# Editing a nanobody against a kinase inhibitor

Target, a kinase inhibitor protein: MTLTLASTAFAHAGRIPKKYTCDGENVSPPLTISGVPKGTVSLALTMEDPDIPQFAKEKFGIDVFDHWTLFTIPPSTTEIAEDASSVGKEGVTTSGKTGYTGPCPPPDHEPKEHRYFFRLYALDAELSLVDGVTKDRVLAAIKGHVLATTELMGTYTRAV

Starting nanobody, numbered sequentially rather than by an antibody scheme: DVQLQASGGGSVQAGGSLRLSCVASQNAENFASVGWYRQVPGSQRERVALIWFGIPDYAGSVEGRFTISRDNAKNSIYLQMNNLKPEDSAVYYCRAWGKDDYWGQGTQVTVSS

Predicted structure:
Amino acid sequence: MTLTLASTAFAHAGRIPKKYTCDGENVSPPLTISGVPKGTVSLALTMEDPDIPQFAKEKFGIDVFDHWTLFTIPPSTTEIAEDASSVGKEGVTTSGKTGYTGPCPPPDHEPKEHRYFFRLYALDAELSLVDGVTKDRVLAAIKGHVLATTELMGTYTRAV
Amino acid sequence: DVQLQASGGGSVQAGGSLRLSCVASQNAENFASVGWYRQVPGSQRERVALIWFGIPDYAGSVEGRFTISRDNAKNSIYLQMNNLKPEDSAVYYCRAWGKDDYWGQGTQVTVSS
Repeated sequence: MTLTLASTAFAHAGRIPKKYTCDGENVSPPLTISGVPKGTVSLALTMEDPDIPQFAKEKFGIDVFDHWTLFTIPPSTTEIAEDASSVGKEGVTTSGKTGYTGPCPPPDHEPKEHRYFFRLYALDAELSLVDGVTKDRVLAAIKGHVLATTELMGTYTRAV
Repeated sequence: DVQLQASGGGSVQAGGSLRLSCVASQNAENFASVGWYRQVPGSQRERVALIWFGIPDYAGSVEGRFTISRDNAKNSIYLQMNNLKPEDSAVYYCRAWGKDDYWGQGTQVTVSS
């Protein structure tokens, strides 16, 4: 079975509905998970935007904006409902808050359309991390424990 | 519906300072981004400053001289303008991004040489 991450709200490379962005309710989209490998002990999920403009890279000292980090997700999980809570432990986003921070491209900066990458990792270990850790801490902790990965990408452009 | 009321404009000599205020009719913390724009007659509105996820972003022509801030308890957005130049003369508009795109009515800033 191939590890798969999908959403009922948008197709891969499709537009993320306004509901899940800063222009709407700013809640996490519904996700579906299938094909979790045998031997998986936990799942981790990241969401990032690599299309941030130069001012954001300089002010944050970053190349990508971290929108969502979940870890310690039960391996039996097949659905993450929209507006997710208590699914797993939550990392801190680049905004300084934990949990989901929806798409919100800055006005008047290129590119207008940003890509948002949801990545799911099937792990053969539990992570000894607490809520509020960064994506980089999570990614460092999963090194050598990843059984499979998959990706779902959506796009968003702010209304004028 | 959200209403933005801008104030604090006026006339000042070059080198002077002004502080613009913008009060929102609802809780300002509900906006992901807030900002100030300006327009001279015959030109497009141009970005002066904005706050995006808590990070200020300034046009190059005002960086180091202007400071944007917000006070969510007072539903207010501010622009502190120091070392003003004649080129800063314009109508200044506050803007807020939420479910919709909201603009204030503008406040005139005039800088004399």

All structures and outcomes here are computed predictions, not measurements, and real binding may differ.

## 1. Positions 57 and 95

Changing D to A at position 57 (CDR2) and R to I at position 95 (CDR3) reduces predicted binding. In the starting design, D57 rests against target F55 and hydrogen-bonds to target H109, while R95 grazes target P107 and D108. The variant cannot be placed reliably, and neither edit can be singled out. The starting design remains the running best.

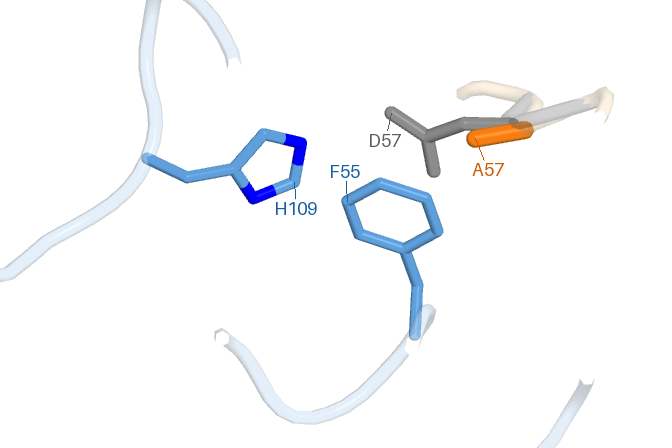
D to A at position 57, overlaid on the earlier pose near target F55 and H109, with the old side chain gray, the new orange and target residues blue. Throughout, dashed lines are the polar contacts of just the one model drawn; the text goes by what most predictions agree on, which may be fewer bonds.

## 2. Position 101

With D to E at position 101 in CDR3, predicted binding is essentially unchanged. D101 only brushes target V160, and the longer glutamate finds no lasting partner. The edit is dropped.

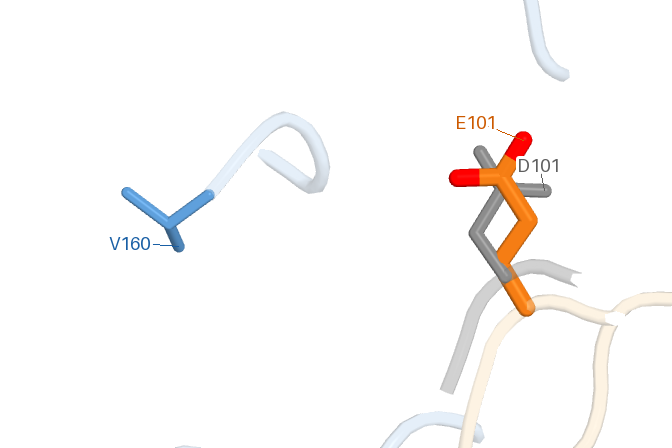
D to E at position 101, with target V160.

## 3. Position 54

G to R at position 54 in CDR2 gives a better predicted binder. Glycine makes no consistent contact, whereas arginine hydrogen-bonds to the backbone of target T94 and lies against S95. Elsewhere, binder R47 and L50 gain contact with target H109, and binder W52 with target I52, so the benefit may be partly indirect. This becomes the running best.

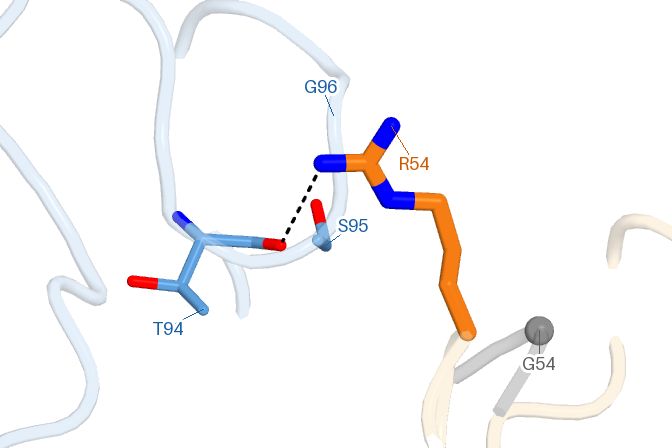
G to R at position 54, with target T94, S95 and G96.

## 4. Positions 55 and 56

Pairing I to F at position 55 with P to R at position 56, both in CDR2, improves predicted binding. Isoleucine touches target F55, A56 and F60; phenylalanine keeps F60 and reaches I62, F65 and T94, a largely hydrophobic patch that plausibly suits a ring. Arginine loosens proline's contact with target F60, while binder L50 leaves target H109 and binder R54 leaves target S95. Both edits carry forward, their separate effects unknown.

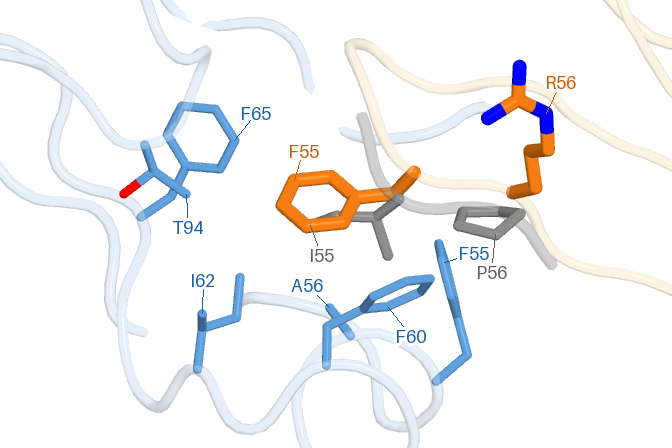
I to F at position 55 and P to R at position 56, with target F55, F60, I62 and F65.

## 5. Positions 53, 95 and 99

F to W at position 53 (CDR2), R to Y at position 95 and K to S at position 99 (CDR3) make a far poorer predicted binder. In the running best, F53 nestles among target F65, S95, T101 and C104, R95 forms a salt bridge with target D108, and K99 has a backbone hydrogen bond with target K18. No dependable pose emerges, so crowding by tryptophan and loss of charge are only possible causes. The edits are discarded.

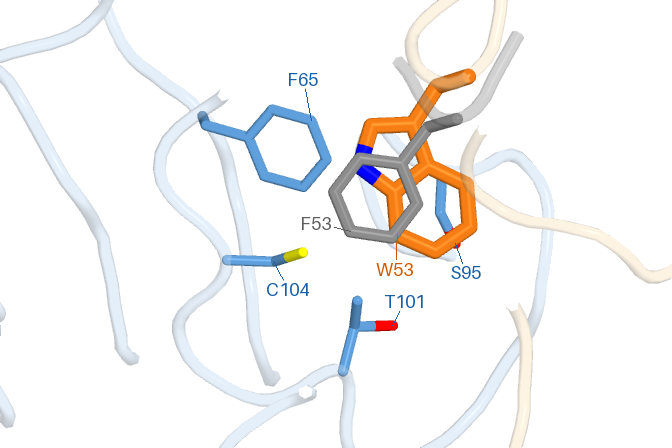
F to W at position 53, with target F65, S95, T101 and C104.

## 6. Position 52

W to S at position 52 in CDR2 sharply reduces predicted binding. Tryptophan spans target P53, F55, F65 and P106 and hydrogen-bonds to the backbone of C104. With serine, the binder's placement is uncertain, probably because so small a side chain can neither fill this hydrophobic site nor reach that backbone. Binder W52 stays.

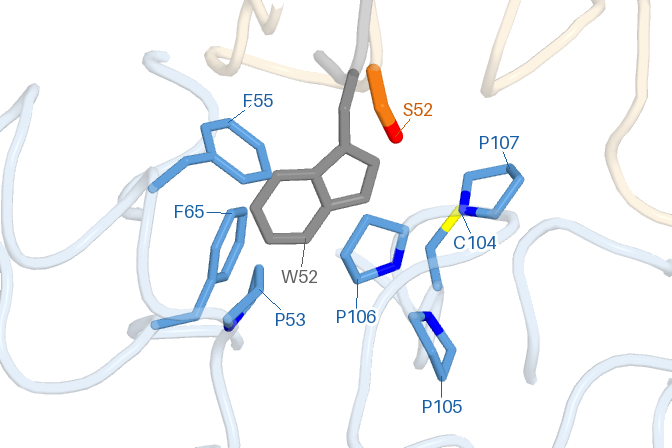
W to S at position 52, overlaid on the earlier pose, with target P53, F55, F65, C104 and P106.

## 7. Position 54

R to P at position 54 yields a poorer predicted binder. Proline meets target F65 and S95 but cannot donate arginine's hydrogen bond to the T94 backbone. Its rigid ring may also shift the loop: binder W52 trades target P53 for A56, and binder F53 trades target F65 and T101 for K97. Arginine is kept.

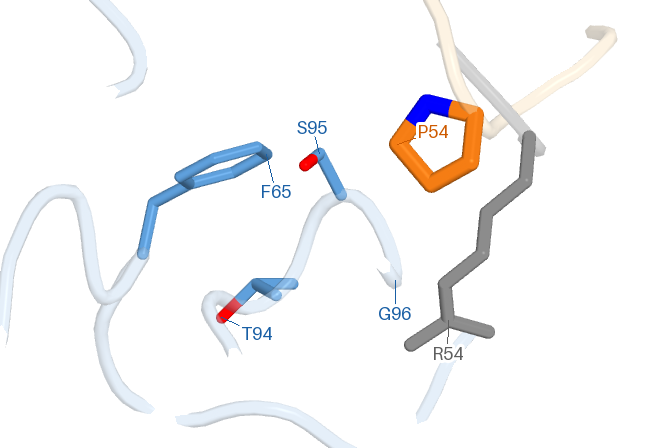
R to P at position 54, with target F65, T94 and S95.

## 8. Position 97

After W to H at position 97 in CDR3, predicted binding is reduced. Tryptophan leans on target P107; histidine instead lies against target R158 and hydrogen-bonds to it, while binder A32 gains target C104. A new hydrogen bond evidently does not guarantee improvement, and the running best stands.

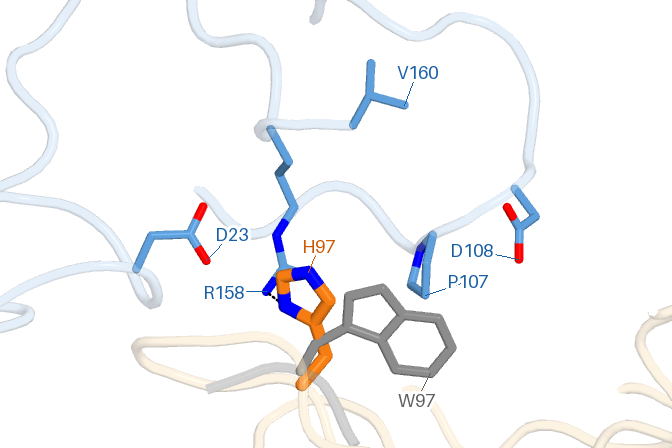
W to H at position 97, with target P107 and R158.

## 9. Positions 50, 55 and 98

Combining L to Y at position 50 (CDR2), F to I at position 55 and G to K at position 98 (CDR3) greatly reduces predicted binding. Beforehand, L50 touches target P107, binder F55 covers the patch around target F60, and G98 skims target D23. The variant has no trustworthy pose and is set aside. Since the starting design tolerates I55, added bulk at 50 or 98 is a reasonable but unproven suspect.

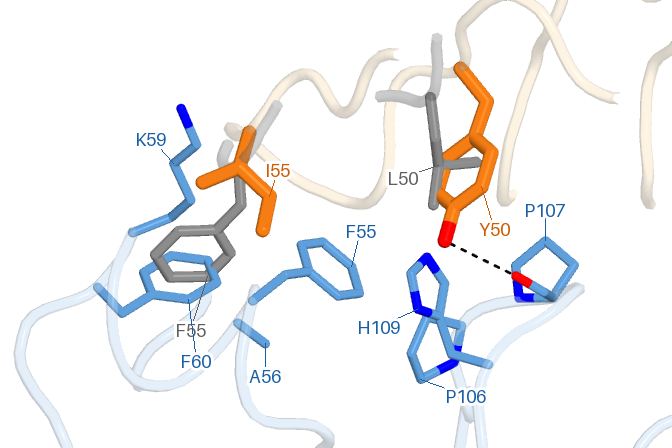
F to I at position 55 and L to Y at position 50, with target F55, F60, P107 and H109.

## 10. Positions 50, 55 and 57

The variant with L to S at position 50, F to M at position 55 and D to I at position 57 is a poorer predicted binder. Serine loses target P107, and methionine retains only target F60. Isoleucine still touches target F55 but forfeits aspartate's salt bridge with K59 and hydrogen bond to H109. These losses seem to outweigh a new bond from binder R54 to the target S95 backbone. None of the edits is kept.

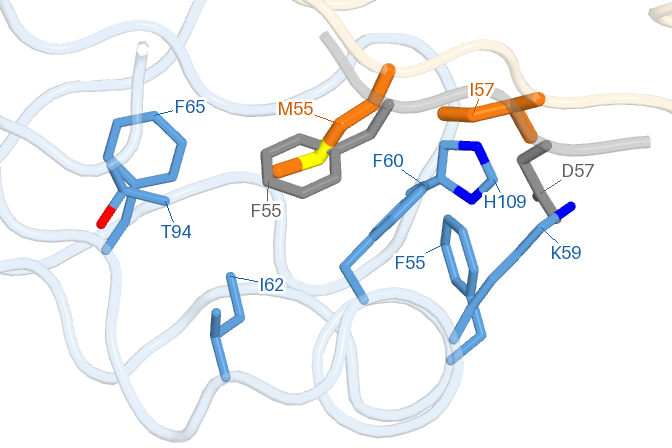
F to M at position 55 and D to I at position 57, with target F55, K59, F60 and H109.

## 11. Position 33

S to Y at position 33 in CDR1 improves predicted binding. Serine touches target P107 and hydrogen-bonds to R158; tyrosine gives up that bond and covers both P106 and P107. Aromatic rings stack well on proline, which may explain the gain. Binder L50 and F55 also pick up target F55, and binder R95 meets target P107, though binder D57 loses its bond to target H109. Y33 joins the running best.

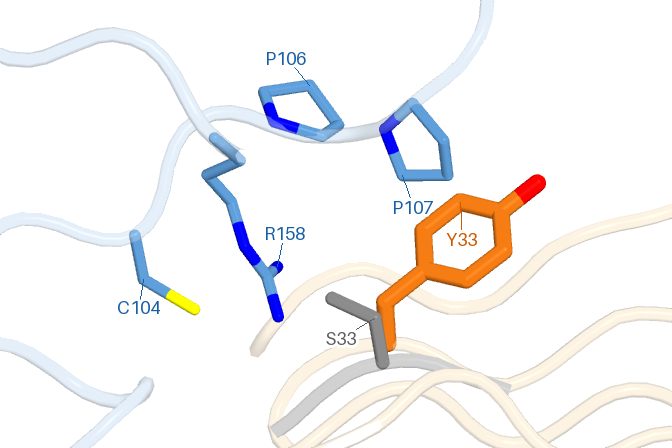
S to Y at position 33, with target P106, P107 and R158.

## 12. Position 97

W to T at position 97 produces a better predicted binder. Tryptophan's contacts with target P107 and R158 give way to a hydrogen bond to R158, and binder D101 settles against target V160. Histidine also bonds to R158 yet fares worse, so that bond alone is no explanation. Threonine's compact shape may matter, or the presence of binder Y33 over target P107. T97 carries forward.

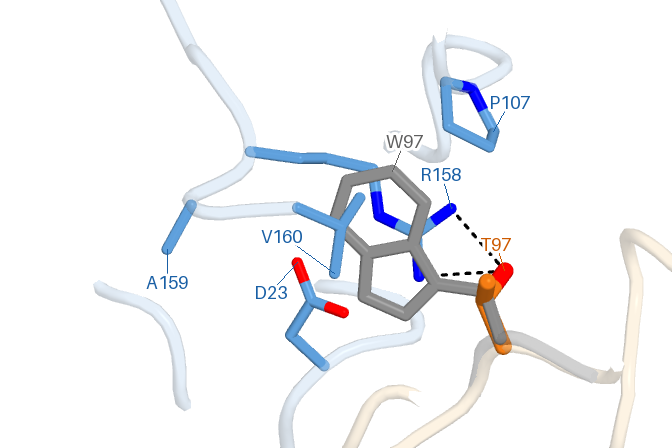
W to T at position 97, with target P107, R158 and V160.

## 13. Position 99

K to R at position 99 leaves predicted binding about the same. Lysine lightly touches target C22 and D23; arginine, also positive, extends to K18, G24 and E25, but just as faintly. The running best keeps lysine.

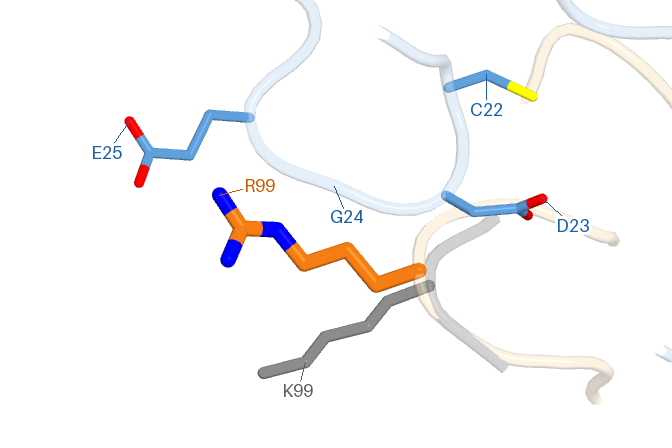
K to R at position 99, with target C22 through E25.

## 14. Positions 52, 55 and 98

Together, W to Y at position 52, F to Y at position 55 and G to H at position 98 give a much poorer predicted binder. Y52 preserves tryptophan's contacts except target I52. Y55 gains a hydrogen bond to the target T94 backbone but loses target F55 and F65, and H98 loses glycine's backbone hydrogen bond with target R158. Thinner hydrophobic packing may contribute, though the contacts do not fully explain so large a drop. The edits are dropped.

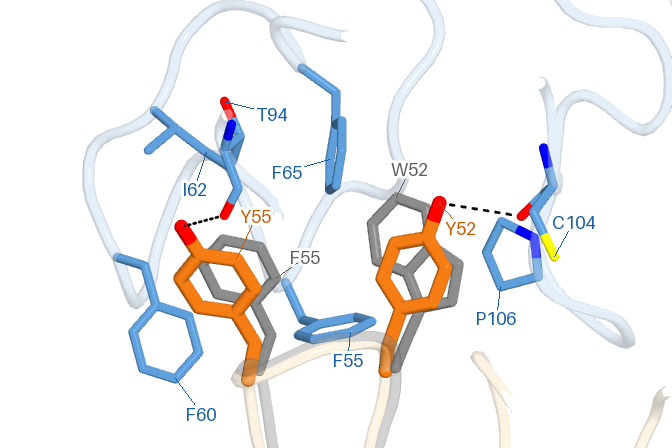
W to Y at position 52 and F to Y at position 55, with target F55, F65, T94 and C104.

## 15. Positions 56, 99 and 100

With R to P at position 56, K to R at position 99 and D to G at position 100 (CDR3), predicted binding is improved. Proline restores firm contact with target F60, although binder F55 loses target F65. Where lysine only grazes the target, R99 lies against D23 and G24 and shares a main-chain hydrogen bond with C22. Neither residue at 100 makes lasting contact, but because R99 alone is neutral, glycine's flexibility or the proline probably contributes. All three edits are kept.

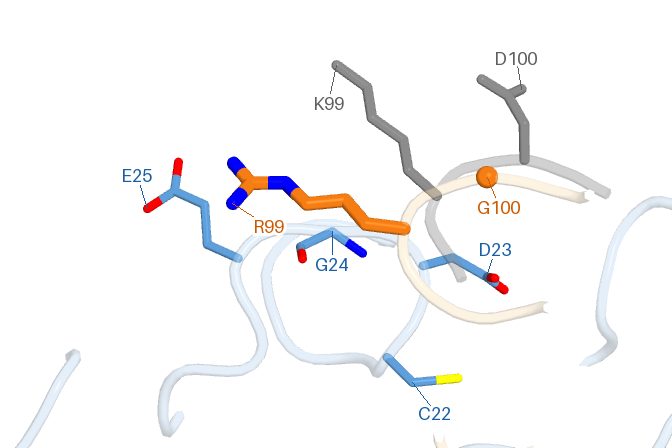
K to R at position 99 and D to G at position 100, with target C22 through E25.

## 16. Positions 55, 98 and 99

F to L at position 55, G to H at position 98 and R to K at position 99 leave predicted binding roughly unchanged. Leucine holds target F60 and I62, trading T94 for A56. Histidine, like glycine, stays marginal, and lysine keeps the bond to target C22 while losing D23. Binder G100 gains a main-chain bond to target C22 and binder D101 a salt bridge with target R158, without net benefit. The edits are not adopted.

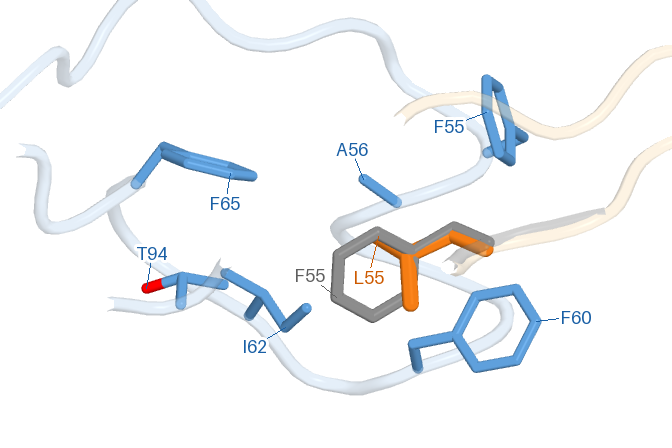
F to L at position 55, with target A56, F60, I62 and T94.

## What the predictions favor

Variant 15 is the overall best, a far better predicted binder than the start. It carries Y33, R54, F55, T97, R99 and G100, with position 56 back at proline.

Final nanobody: DVQLQASGGGSVQAGGSLRLSCVASQNAENFAYVGWYRQVPGSQRERVALIWFRFPDYAGSVEGRFTISRDNAKNSIYLQMNNLKPEDSAVYYCRATGRGDYWGQGTQVTVSS

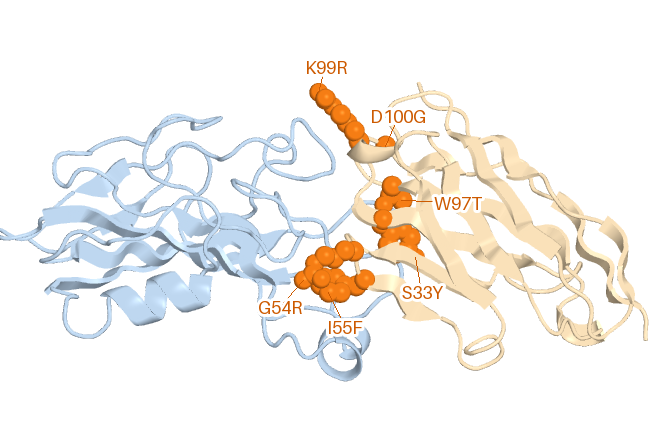
The final complex, with the target pale blue, the binder pale orange and side chains that differ from the start as orange spheres.

The predictions favor a hydrophobic CDR2 against the target surface around F55, F60 and F65. Binder W52 has the clearest support, flanked by F53 and by phenylalanine, or perhaps leucine, at 55. Around this core, they favor tyrosine at 33 over the target's prolines, arginine at 54 bonding to the target backbone, and threonine at 97 facing target R158. Binder D57 and R95 complement the charges of target K59 and D108, though neither is tested alone. At 99, either arginine or lysine pairs with the target C22 backbone in designs carrying P56 and G100.

The predictions argue against serine at 52, proline at 54 and histidine at 97. More tentatively, since the edits come in groups, they disfavor enlarging 53, replacing L50, placing tyrosine at 52 and 55, and removing the charges at 57 and 95.